# Antibody variants against a DUF2283 domain-containing protein

The target is a DUF2283 domain-containing protein from Thermofilaceae.

Target sequence: MFRSVYDVSSNSLKIVTLEGKEPVKTLKAGEDILIRVDEHGNVLEIEFRDPKKIISTLLKSYLEAPTV

Starting antibody Fv, with each chain numbered sequentially: VH: QVQLVQSGAEVKKPGSSVKVSCKASGGSISNLIISWVRQAPGQGLEWMGWISLLEDKENYAQKFQGRVIITADESSNTAYMELNSLKSEDTAVYYCAKHPSDEEGGILIIDKSELDIWGQGTMVTVSS VL: DIVLTQTPLSLPVSLGDQASISCRSSQSLLDSSGYTFLHWYLQKPGQSPKLLIYKVSNRFSGVPDRFSGSGSGTDFTLKISRVEAEDLGVYFCSQNKVKNIFTFGAGTKLELK

Folding the sequences together gives this model.
Amino acid sequence: MFRSVYDVSSNSLKIVTLEGKEPVKTLKAGEDILIRVDEHGNVLEIEFRDPKKIISTLLKSYLEAPTV
Amino acid sequence: QVQLVQSGAEVKKPGSSVKVSCKASGGSISNLIISWVRQAPGQGLEWMGWISLLEDKENYAQKFQGRVIITADESSNTAYMELNSLKSEDTAVYYCAKHPSDEEGGILIIDKSELDIWGQGTMVTVSS
Amino acid sequence: DIVLTQTPLSLPVSLGDQASISCRSSQSLLDSSGYTFLHWYLQKPGQSPKLLIYKVSNRFSGVPDRFSGSGSGTDFTLKISRVEAEDLGVYFCSQNKVKNIFTFGAGTKLELK
Repeated sequence: MFRSVYDVSSNSLKIVTLEGKEPVKTLKAGEDILIRVDEHGNVLEIEFRDPKKIISTLLKSYLEAPTV
Repeated sequence: QVQLVQSGAEVKKPGSSVKVSCKASGGSISNLIISWVRQAPGQGLEWMGWISLLEDKENYAQKFQGRVIITADESSNTAYMELNSLKSEDTAVYYCAKHPSDEEGGILIIDKSELDIWGQGTMVTVSS
Repeated sequence: DIVLTQTPLSLPVSLGDQASISCRSSQSLLDSSGYTFLHWYLQKPGQSPKLLIYKVSNRFSGVPDRFSGSGSGTDFTLKISRVEAEDLGVYFCSQNKVKNIFTFGAGTKLELK
């Protein structure tokens, strides 16, 4: 199961998708998302920087989704 | 093309500290992983540690843990290595070097593997 | 710590010779994913080290094809098919099986007879 950790010092939300491996590469997508992968491209961790904005947007979209 | 330019040679007394600078050009230090490697006269290469501003992380070789401090300053685009409590055995050339970084399709890729670009080296002599 | 043992420590050659340098690891460098982070550097007299071969067999940009790397597990080899004067210097292998920990071999000095 995924594990989430909020880091106050960096204002980032980290979602750990696989434990026990060291990242080989870090992918930076824009300013807000870091994705840490192994050498096969398996995702180990996803980090959301400044997560209040992202979480608020996702929650708003989910809560406002039509239910028909 | 990233280039790394280091500060000039230094002569230090035992017990003092030295801080060597490594200025990057052709790329932002925030997107690089910088390692420090030293070489005593007539000797081989010895890795000291690395820093990544992007990862907000640094790591040190066990031998230097507690004596070395590696930092970086985004505004000056410069990495630093400070070695404390100097001994004559610390006489060496100190190199900074970067790990691979690439950008493909607007995605920055940073790799913690080989050292592809090296600075020119900084001679530090520790003598009484 | 993983120890890298290079042989020979000194390799006298004539220009045009084939040269072969060995790097032996105290532990297998094969990680759980099947990749091996074993690299080769050349330090010419008075210069900084420069990357030659990364991840066992990949030539870095601008490195002539007379350089080749091979090996697996604990045994690795750098070969130079025809030594030129610009190839003289000290060759180091390095490893980072654990991505946060790096070690180097002691070096092999390639020099004229």

All structures and binding outcomes here are computational predictions, and none comes from an assay.

## Heavy-chain K112R with light-chain S33D and K99N

The first variant combines heavy-chain K112R with light-chain S33D and K99N, and is predicted to strengthen binding. The starting antibody has no reliable placement on the target, so there are no old contacts to compare.

Now heavy-chain Arg112, in CDR-H3, hydrogen-bonds backbone to backbone with the target's strand residue Val24. Light-chain Asp33, in CDR-L1, rests against target His40 and bonds to it through its own backbone, despite lying near the similarly charged Asp38. Light-chain Asn99, in CDR-L3, only grazes target Glu22. The gain belongs to the mutations as a group, and this variant becomes the template, the best design so far on which the next is built.

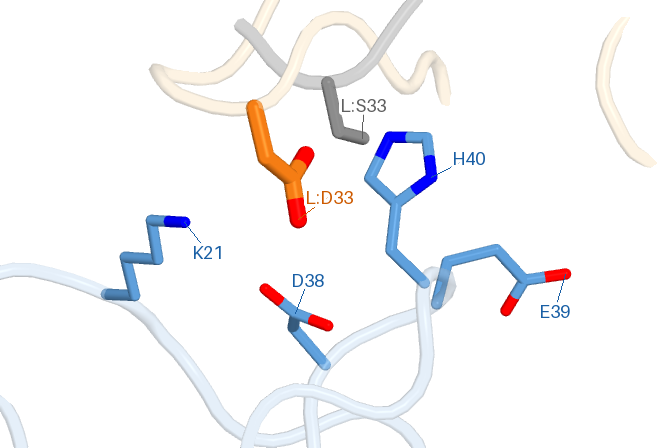
Light-chain S33D near target Lys21, Asp38, Glu39 and His40, with the old side chain in gray, the new one in orange and target residues in blue. These views use one predicted model apiece and draw its polar contacts as dashes; the text follows the consensus of the predictions, so the two can differ.

## Heavy-chain I110L

Heavy-chain I110L, in CDR-H3, is expected to help. Both residues share backbone hydrogen bonding with target Thr26, but only isoleucine also presses against it, so the contacts do not explain the gain. Moving the side chain's branch point farther from the backbone may let the loop lie more comfortably along the target strand. The template takes on Leu110.

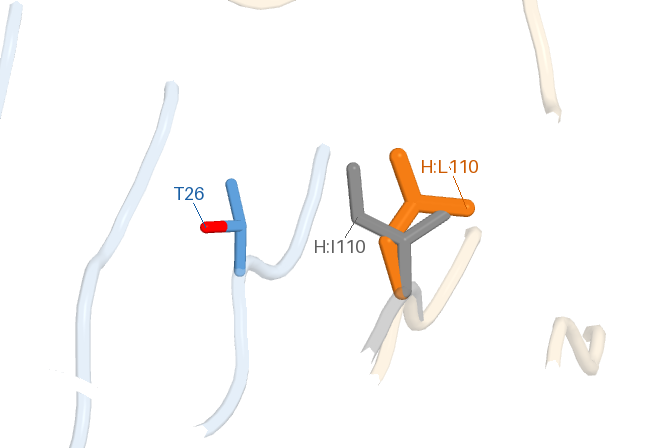
Heavy-chain I110L beside target Thr26.

## Heavy-chain L110R

Heavy-chain L110R is predicted to diminish binding sharply. Leucine holds the backbone link to target Thr26, whereas with arginine the antibody can no longer be placed reliably. Arginine has the same backbone groups, so its long, charged side chain is the likely problem, perhaps because this stretch of the target already carries Lys25 and Lys28. Leu110 stays.

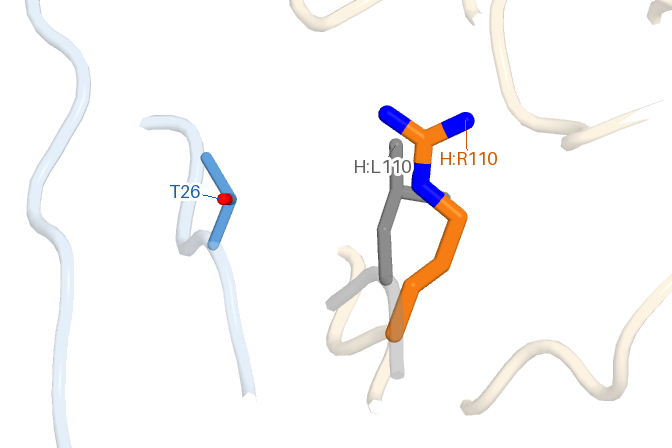
Heavy-chain L110R with target Thr26.

## Heavy-chain L54F

In CDR-H2, heavy-chain L54F is expected to hurt. Like leucine, phenylalanine lies against target Lys28 and Leu34, and its backbone hydrogen-bonds to target Arg49. Heavy-chain Asn31 even gains a hydrogen bond to that lysine. No lost contact accounts for the result, though a rigid ring may fit this surface less well than an aliphatic side chain. The template keeps Leu54.

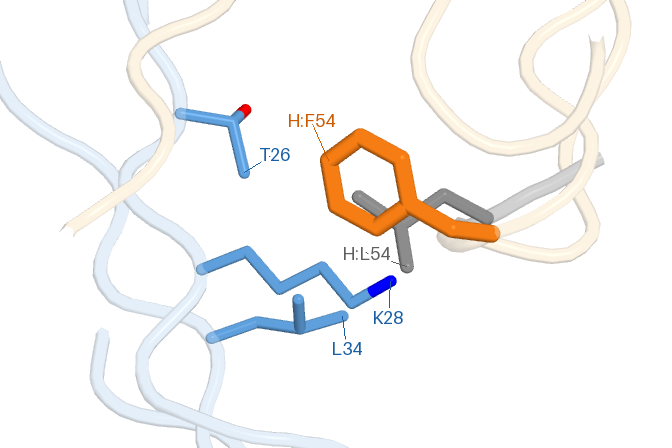
Heavy-chain L54F among target Thr26, Lys28 and Leu34.

## Heavy-chain R112K

Reverting to lysine with heavy-chain R112K is predicted to weaken binding. The backbone link to target Val24 survives, and the close approach of like charges with target Arg36 disappears, so the contacts offer no explanation. Positive charge alone seems insufficient, and arginine's longer reach and flat guanidinium group may matter. This reversion suggests that K112R contributes to the first variant's gain, and Arg112 remains.

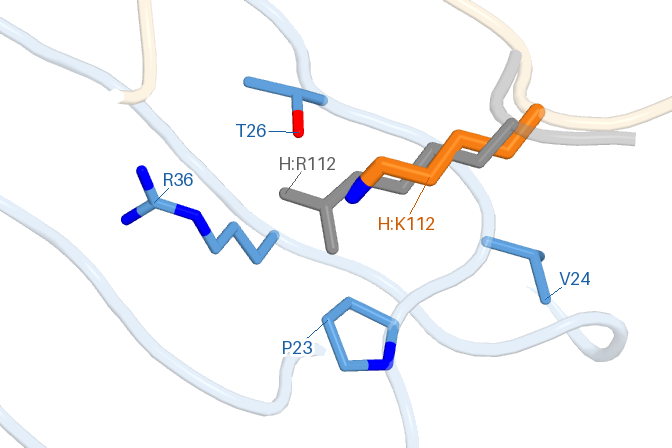
Heavy-chain R112K near target Pro23, Val24, Thr26 and Arg36.

## Heavy-chain E114R

The CDR-H3 charge reversal heavy-chain E114R is predicted to boost binding. Neither residue keeps up any contact with the target. Elsewhere, heavy-chain Lys57 comes close to target Lys14, a pairing that should be unfavorable. The benefit is presumably indirect, through loop shape or overall charge. Arg114 joins the template.

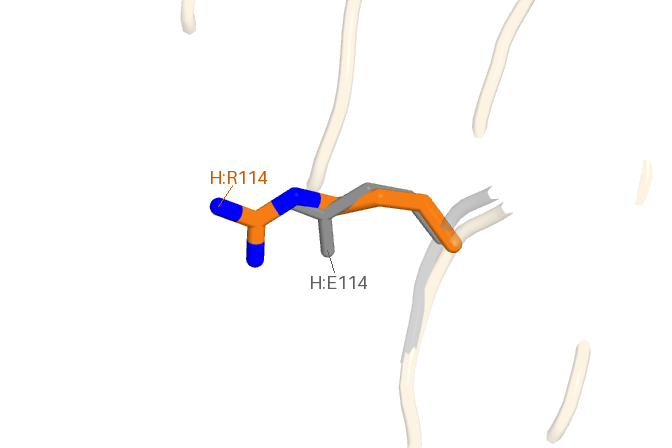
Heavy-chain E114R, with no target residue near enough to draw.

## Heavy-chain I107T

Heavy-chain I107T is expected to leave binding about the same. Both side chains at this CDR-H3 position lean on target Leu27. Threonine is smaller and more polar but also branches at its beta carbon, which may preserve enough of the contact. The template retains Ile107.

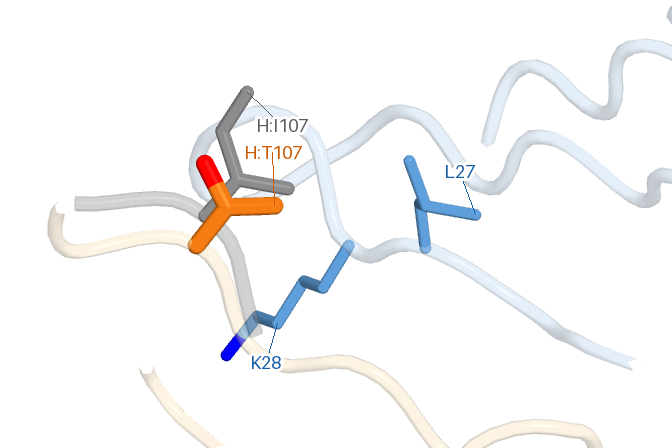
Heavy-chain I107T next to target Leu27 and Lys28.

## Heavy-chain L32F, L110I and R112H

Together, heavy-chain L32F, L110I and R112H are expected to hurt badly. Heavy-chain position 32, in CDR-H1, has no lasting target contact either way, while Ile110 regains its contact with the side of target Thr26. In the current template, heavy-chain Arg112 lies against target Pro23 and Val24. Histidine gives up that packing and the proximity to target Arg36, keeping only the backbone link to Val24.

Elsewhere, heavy-chain Asp111 nears the like-charged target Glu39, light-chain Asp33 meets target Lys21, and heavy-chain Lys57 leaves target Lys14. Undoing the helpful I110L and losing arginine's packing are both plausible costs, but their shares cannot be separated. None of these mutations is kept.

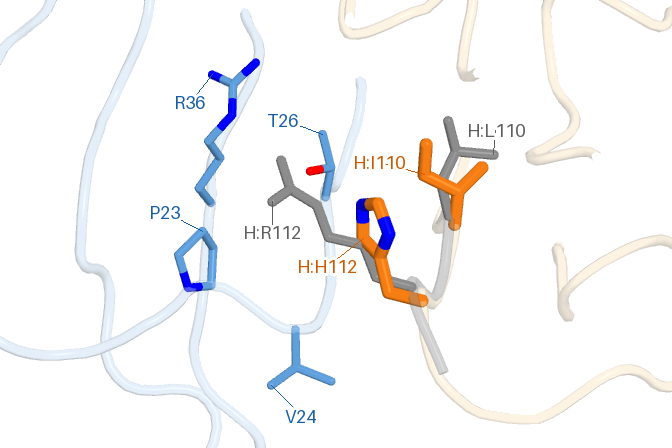
Heavy-chain R112H and L110I with target Pro23, Val24, Thr26 and Arg36.

## Heavy-chain L54N, E55D and I109D

The combination of heavy-chain L54N, E55D and I109D is predicted to weaken binding greatly, and no dependable arrangement of the complex remains. In the template, heavy-chain Leu54 covers target Lys28 and Leu34, and heavy-chain Ile109 sits against target Lys25 and Leu27. Heavy-chain Glu55 touches and hydrogen-bonds to target Thr26 and forms a salt bridge with Arg36.

E55D preserves the charge, whereas the other mutations replace hydrophobic packing residues with small polar ones. That makes them the likelier causes, although neither is tested alone. The template is unchanged.

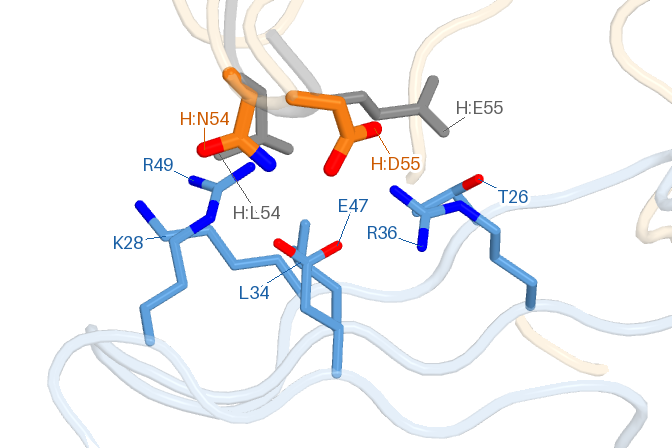
Heavy-chain E55D and L54N, overlaid on the template's pose, near target Thr26, Lys28, Leu34, Arg36, Glu47 and Arg49.

## Heavy-chain R112L

A large drop in binding is predicted for heavy-chain R112L. Leucine keeps the backbone link to target Val24 but loses arginine's packing against Pro23 and Val24. Heavy-chain Ile109 also loses touch with target Lys25, which suggests a shift in the loop. Several like-charge pairings disappear, including those of heavy-chain Lys57 with target Lys14 and Arg36, without rescuing the variant. A shorter hydrophobic side chain seems a poor substitute, so Arg112 stays.

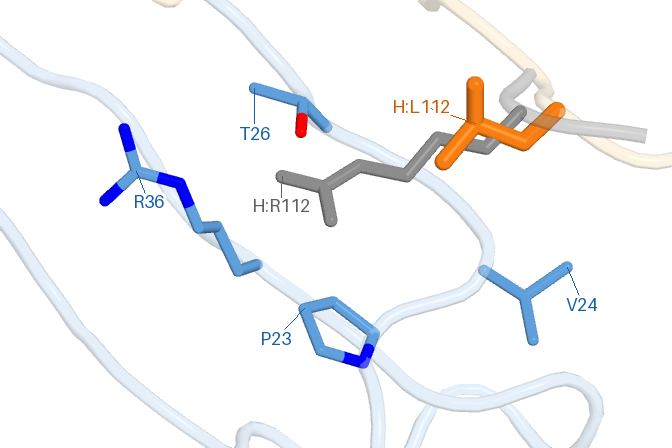
Heavy-chain R112L beside target Pro23, Val24, Thr26 and Arg36.

## Heavy-chain E55D, E103N and L115I

Heavy-chain E55D, E103N and L115I are jointly predicted to strengthen binding. Heavy-chain Asp55 reproduces glutamate's interactions with target Thr26 and its salt bridge to Arg36. The two CDR-H3 positions make no sustained target contact before or after. Heavy-chain Lys57 moves away from target Lys14 and Arg36, while heavy-chain Asp111 approaches target Glu39.

Relief of repulsion between the positive residues may contribute, but no single mutation can be credited. The result does show that aspartate is tolerated at heavy-chain position 55. All three mutations enter the template.

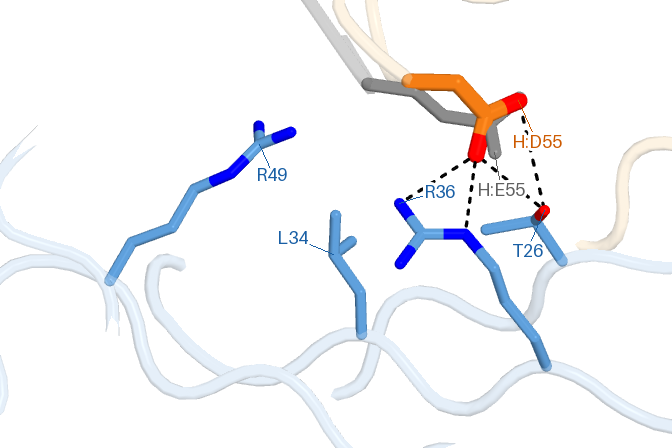
Heavy-chain E55D among target Thr26, Leu34, Arg36 and Arg49.

## Heavy-chain L54F and L110P with light-chain N99D

Pairing heavy-chain L54F and L110P with light-chain N99D is predicted to diminish binding severely. The antibody loses its well-defined position, so the new contacts are unknown. L54F is already unfavorable alone. Proline lacks an amide hydrogen and could disrupt the backbone pairing of heavy-chain Leu110 with target Thr26. Light-chain Asp99 would also put a negative charge where asparagine brushes target Glu22. Any of these could contribute, and the variant is set aside.

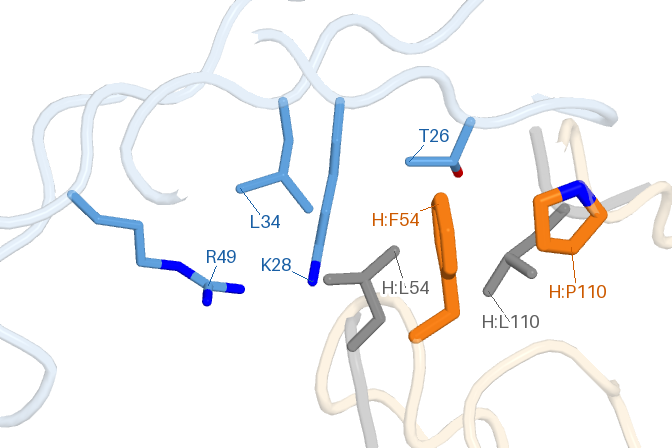
Heavy-chain L54F and L110P with target Thr26, Lys28, Leu34 and Arg49.

## Light-chain V98E

Little change in binding is predicted for light-chain V98E, in CDR-L3. Valine has no persistent target contact, and glutamate only skims target Glu22. Light-chain Asn99 gains packing against target Val24, while light-chain Asn100 loses its hydrogen bond to the backbone of target Pro23. These shifts may roughly cancel, and the template keeps Val98.

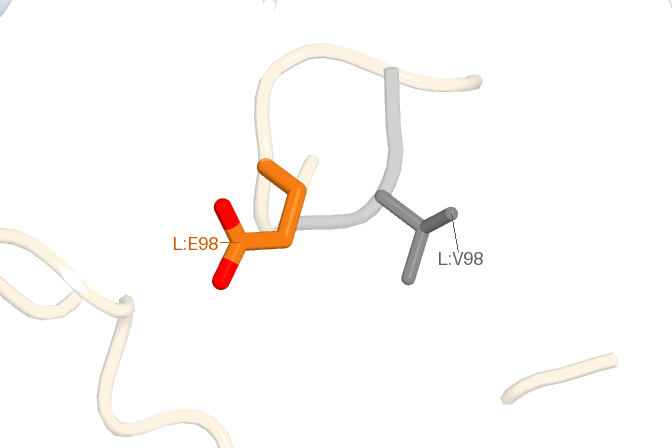
Light-chain V98E, with the template overlaid on the variant's pose and no target residue close enough to show.

## Heavy-chain D55E with light-chain D33R and N99Y

The variant carrying heavy-chain D55E with light-chain D33R and N99Y is expected to hurt. Heavy-chain Glu55 retains aspartate's contacts and adds a hydrogen bond from its backbone to target Arg49. Light-chain Tyr99 makes fuller contact with target Glu22 than asparagine does.

In this template, light-chain Asp33 forms a salt bridge with target Lys21. Arginine instead sets a positive charge against that lysine and loses the contacts with target His40, though it avoids the clash of charges with Asp38. Heavy-chain Ile109 also leaves target Leu27, and heavy-chain Lys57 returns toward target Arg36. The charge reversal is a plausible cause, but it is not isolated. The template stands.

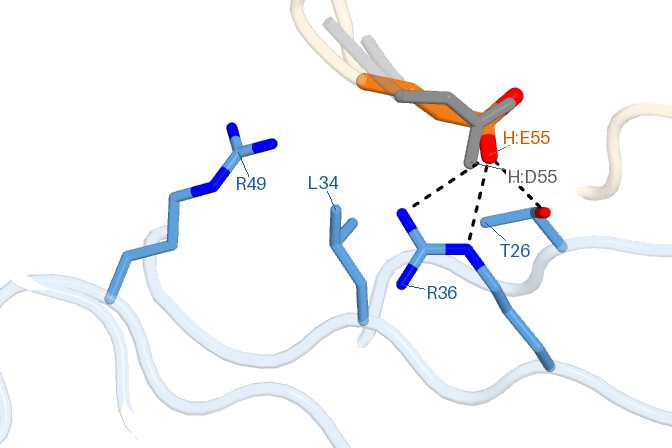
Heavy-chain D55E near target Thr26, Leu34, Arg36 and Arg49.

## Heavy-chain D55Q, I109M and S113I

Heavy-chain D55Q, I109M and S113I are predicted to weaken binding drastically, leaving the antibody's placement uncertain. Neutral glutamine cannot replace aspartate's salt bridge to target Arg36. Methionine may fit target Lys25 and Leu27 less snugly than isoleucine, and the new Ile113 adds bulk where serine only lightly meets target Val24. These explanations cannot be told apart, and none of the mutations is carried forward.

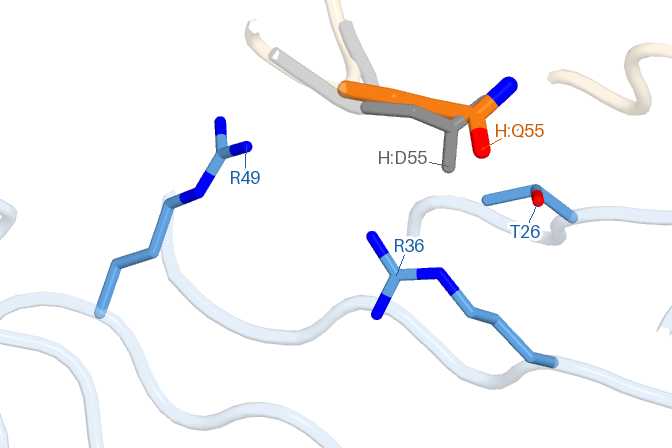
Heavy-chain D55Q with target Thr26, Arg36 and Arg49.

## Heavy-chain S101Y and R112H with light-chain I101R

Heavy-chain S101Y and R112H, combined with light-chain I101R, are predicted to diminish binding. Position 101 of each chain lacks regular target contact before and after. Heavy-chain His112 keeps its links to target Val24, gains packing against Lys25 and hydrogen-bonds to Thr26. However, it loses the Pro23 contact and the salt bridge that arginine makes with target Glu22 in this template. That trade may be unfavorable, consistent with the other replacements of Arg112, although the accompanying mutations could also matter. The template is retained.

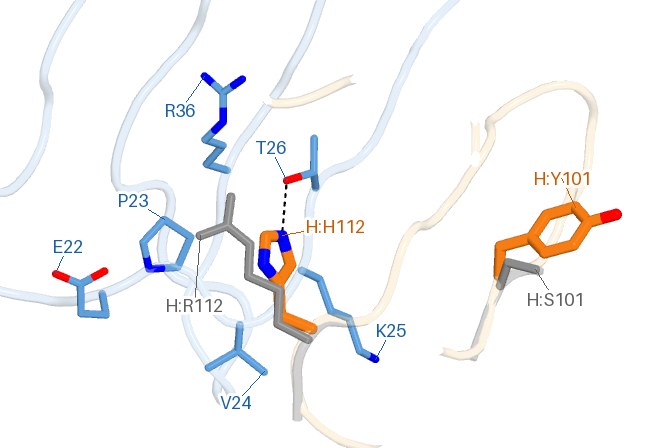
Heavy-chain R112H and S101Y with target Glu22, Pro23, Val24, Lys25, Thr26 and Arg36.

## The resulting design

The best design carries heavy-chain E55D, E103N, I110L, K112R, E114R and L115I, plus light-chain S33D and K99N. It is predicted to bind far more strongly than the starting antibody, with moderate confidence in the modelled interface.

Final sequence: VH: QVQLVQSGAEVKKPGSSVKVSCKASGGSISNLIISWVRQAPGQGLEWMGWISLLDDKENYAQKFQGRVIITADESSNTAYMELNSLKSEDTAVYYCAKHPSDNEGGILILDRSRIDIWGQGTMVTVSS VL: DIVLTQTPLSLPVSLGDQASISCRSSQSLLDSDGYTFLHWYLQKPGQSPKLLIYKVSNRFSGVPDRFSGSGSGTDFTLKISRVEAEDLGVYFCSQNKVNNIFTFGAGTKLELK

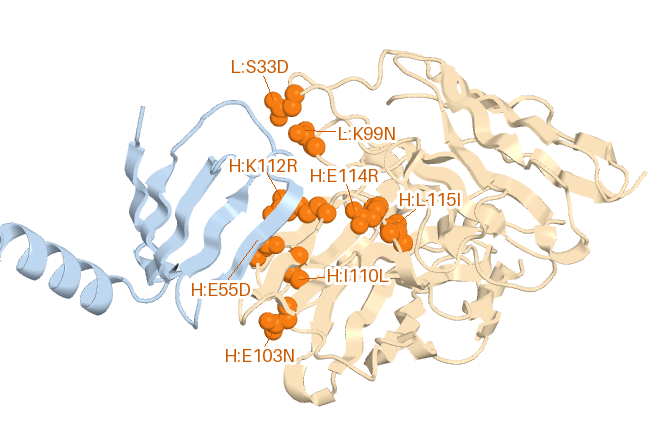
The whole final complex, with the target in pale blue, the antibody in pale orange and side chains that differ from the start as orange spheres.

## What the predictions favor for this target

The predictions favor a CDR-H3 that runs along the target's exposed strand, with the backbones of heavy-chain Leu108, Leu110 and Arg112 pairing with target Lys28, Thr26 and Val24. Heavy-chain position 110 does best with leucine, and position 112 with arginine, which also reaches target Glu22 and Pro23. Heavy-chain Ile107 and Ile109 supply hydrophobic contact with target Leu27, though threonine is tolerated at 107.

In CDR-H2, the favored pattern is an aliphatic heavy-chain Leu54 against target Lys28 and Leu34, followed by an acid at position 55 facing target Arg36. Light-chain Asp33 pairs with target Lys21 and touches His40. Light-chain Tyr35, Phe37 and Lys55 gather around target Glu39, and light-chain Asn100 bonds to the backbone of target Pro23, but these four positions are untested. Away from the contacts, arginine is preferred to glutamate at heavy-chain position 114.

Single mutations argue against arginine at heavy-chain position 110, phenylalanine at 54, and lysine or leucine at 112. Less certainly, the combined variants argue against proline at heavy-chain 110, histidine at 112, small polar residues at 54 and 109, loss of the acid at 55, and a positive charge at light-chain 33.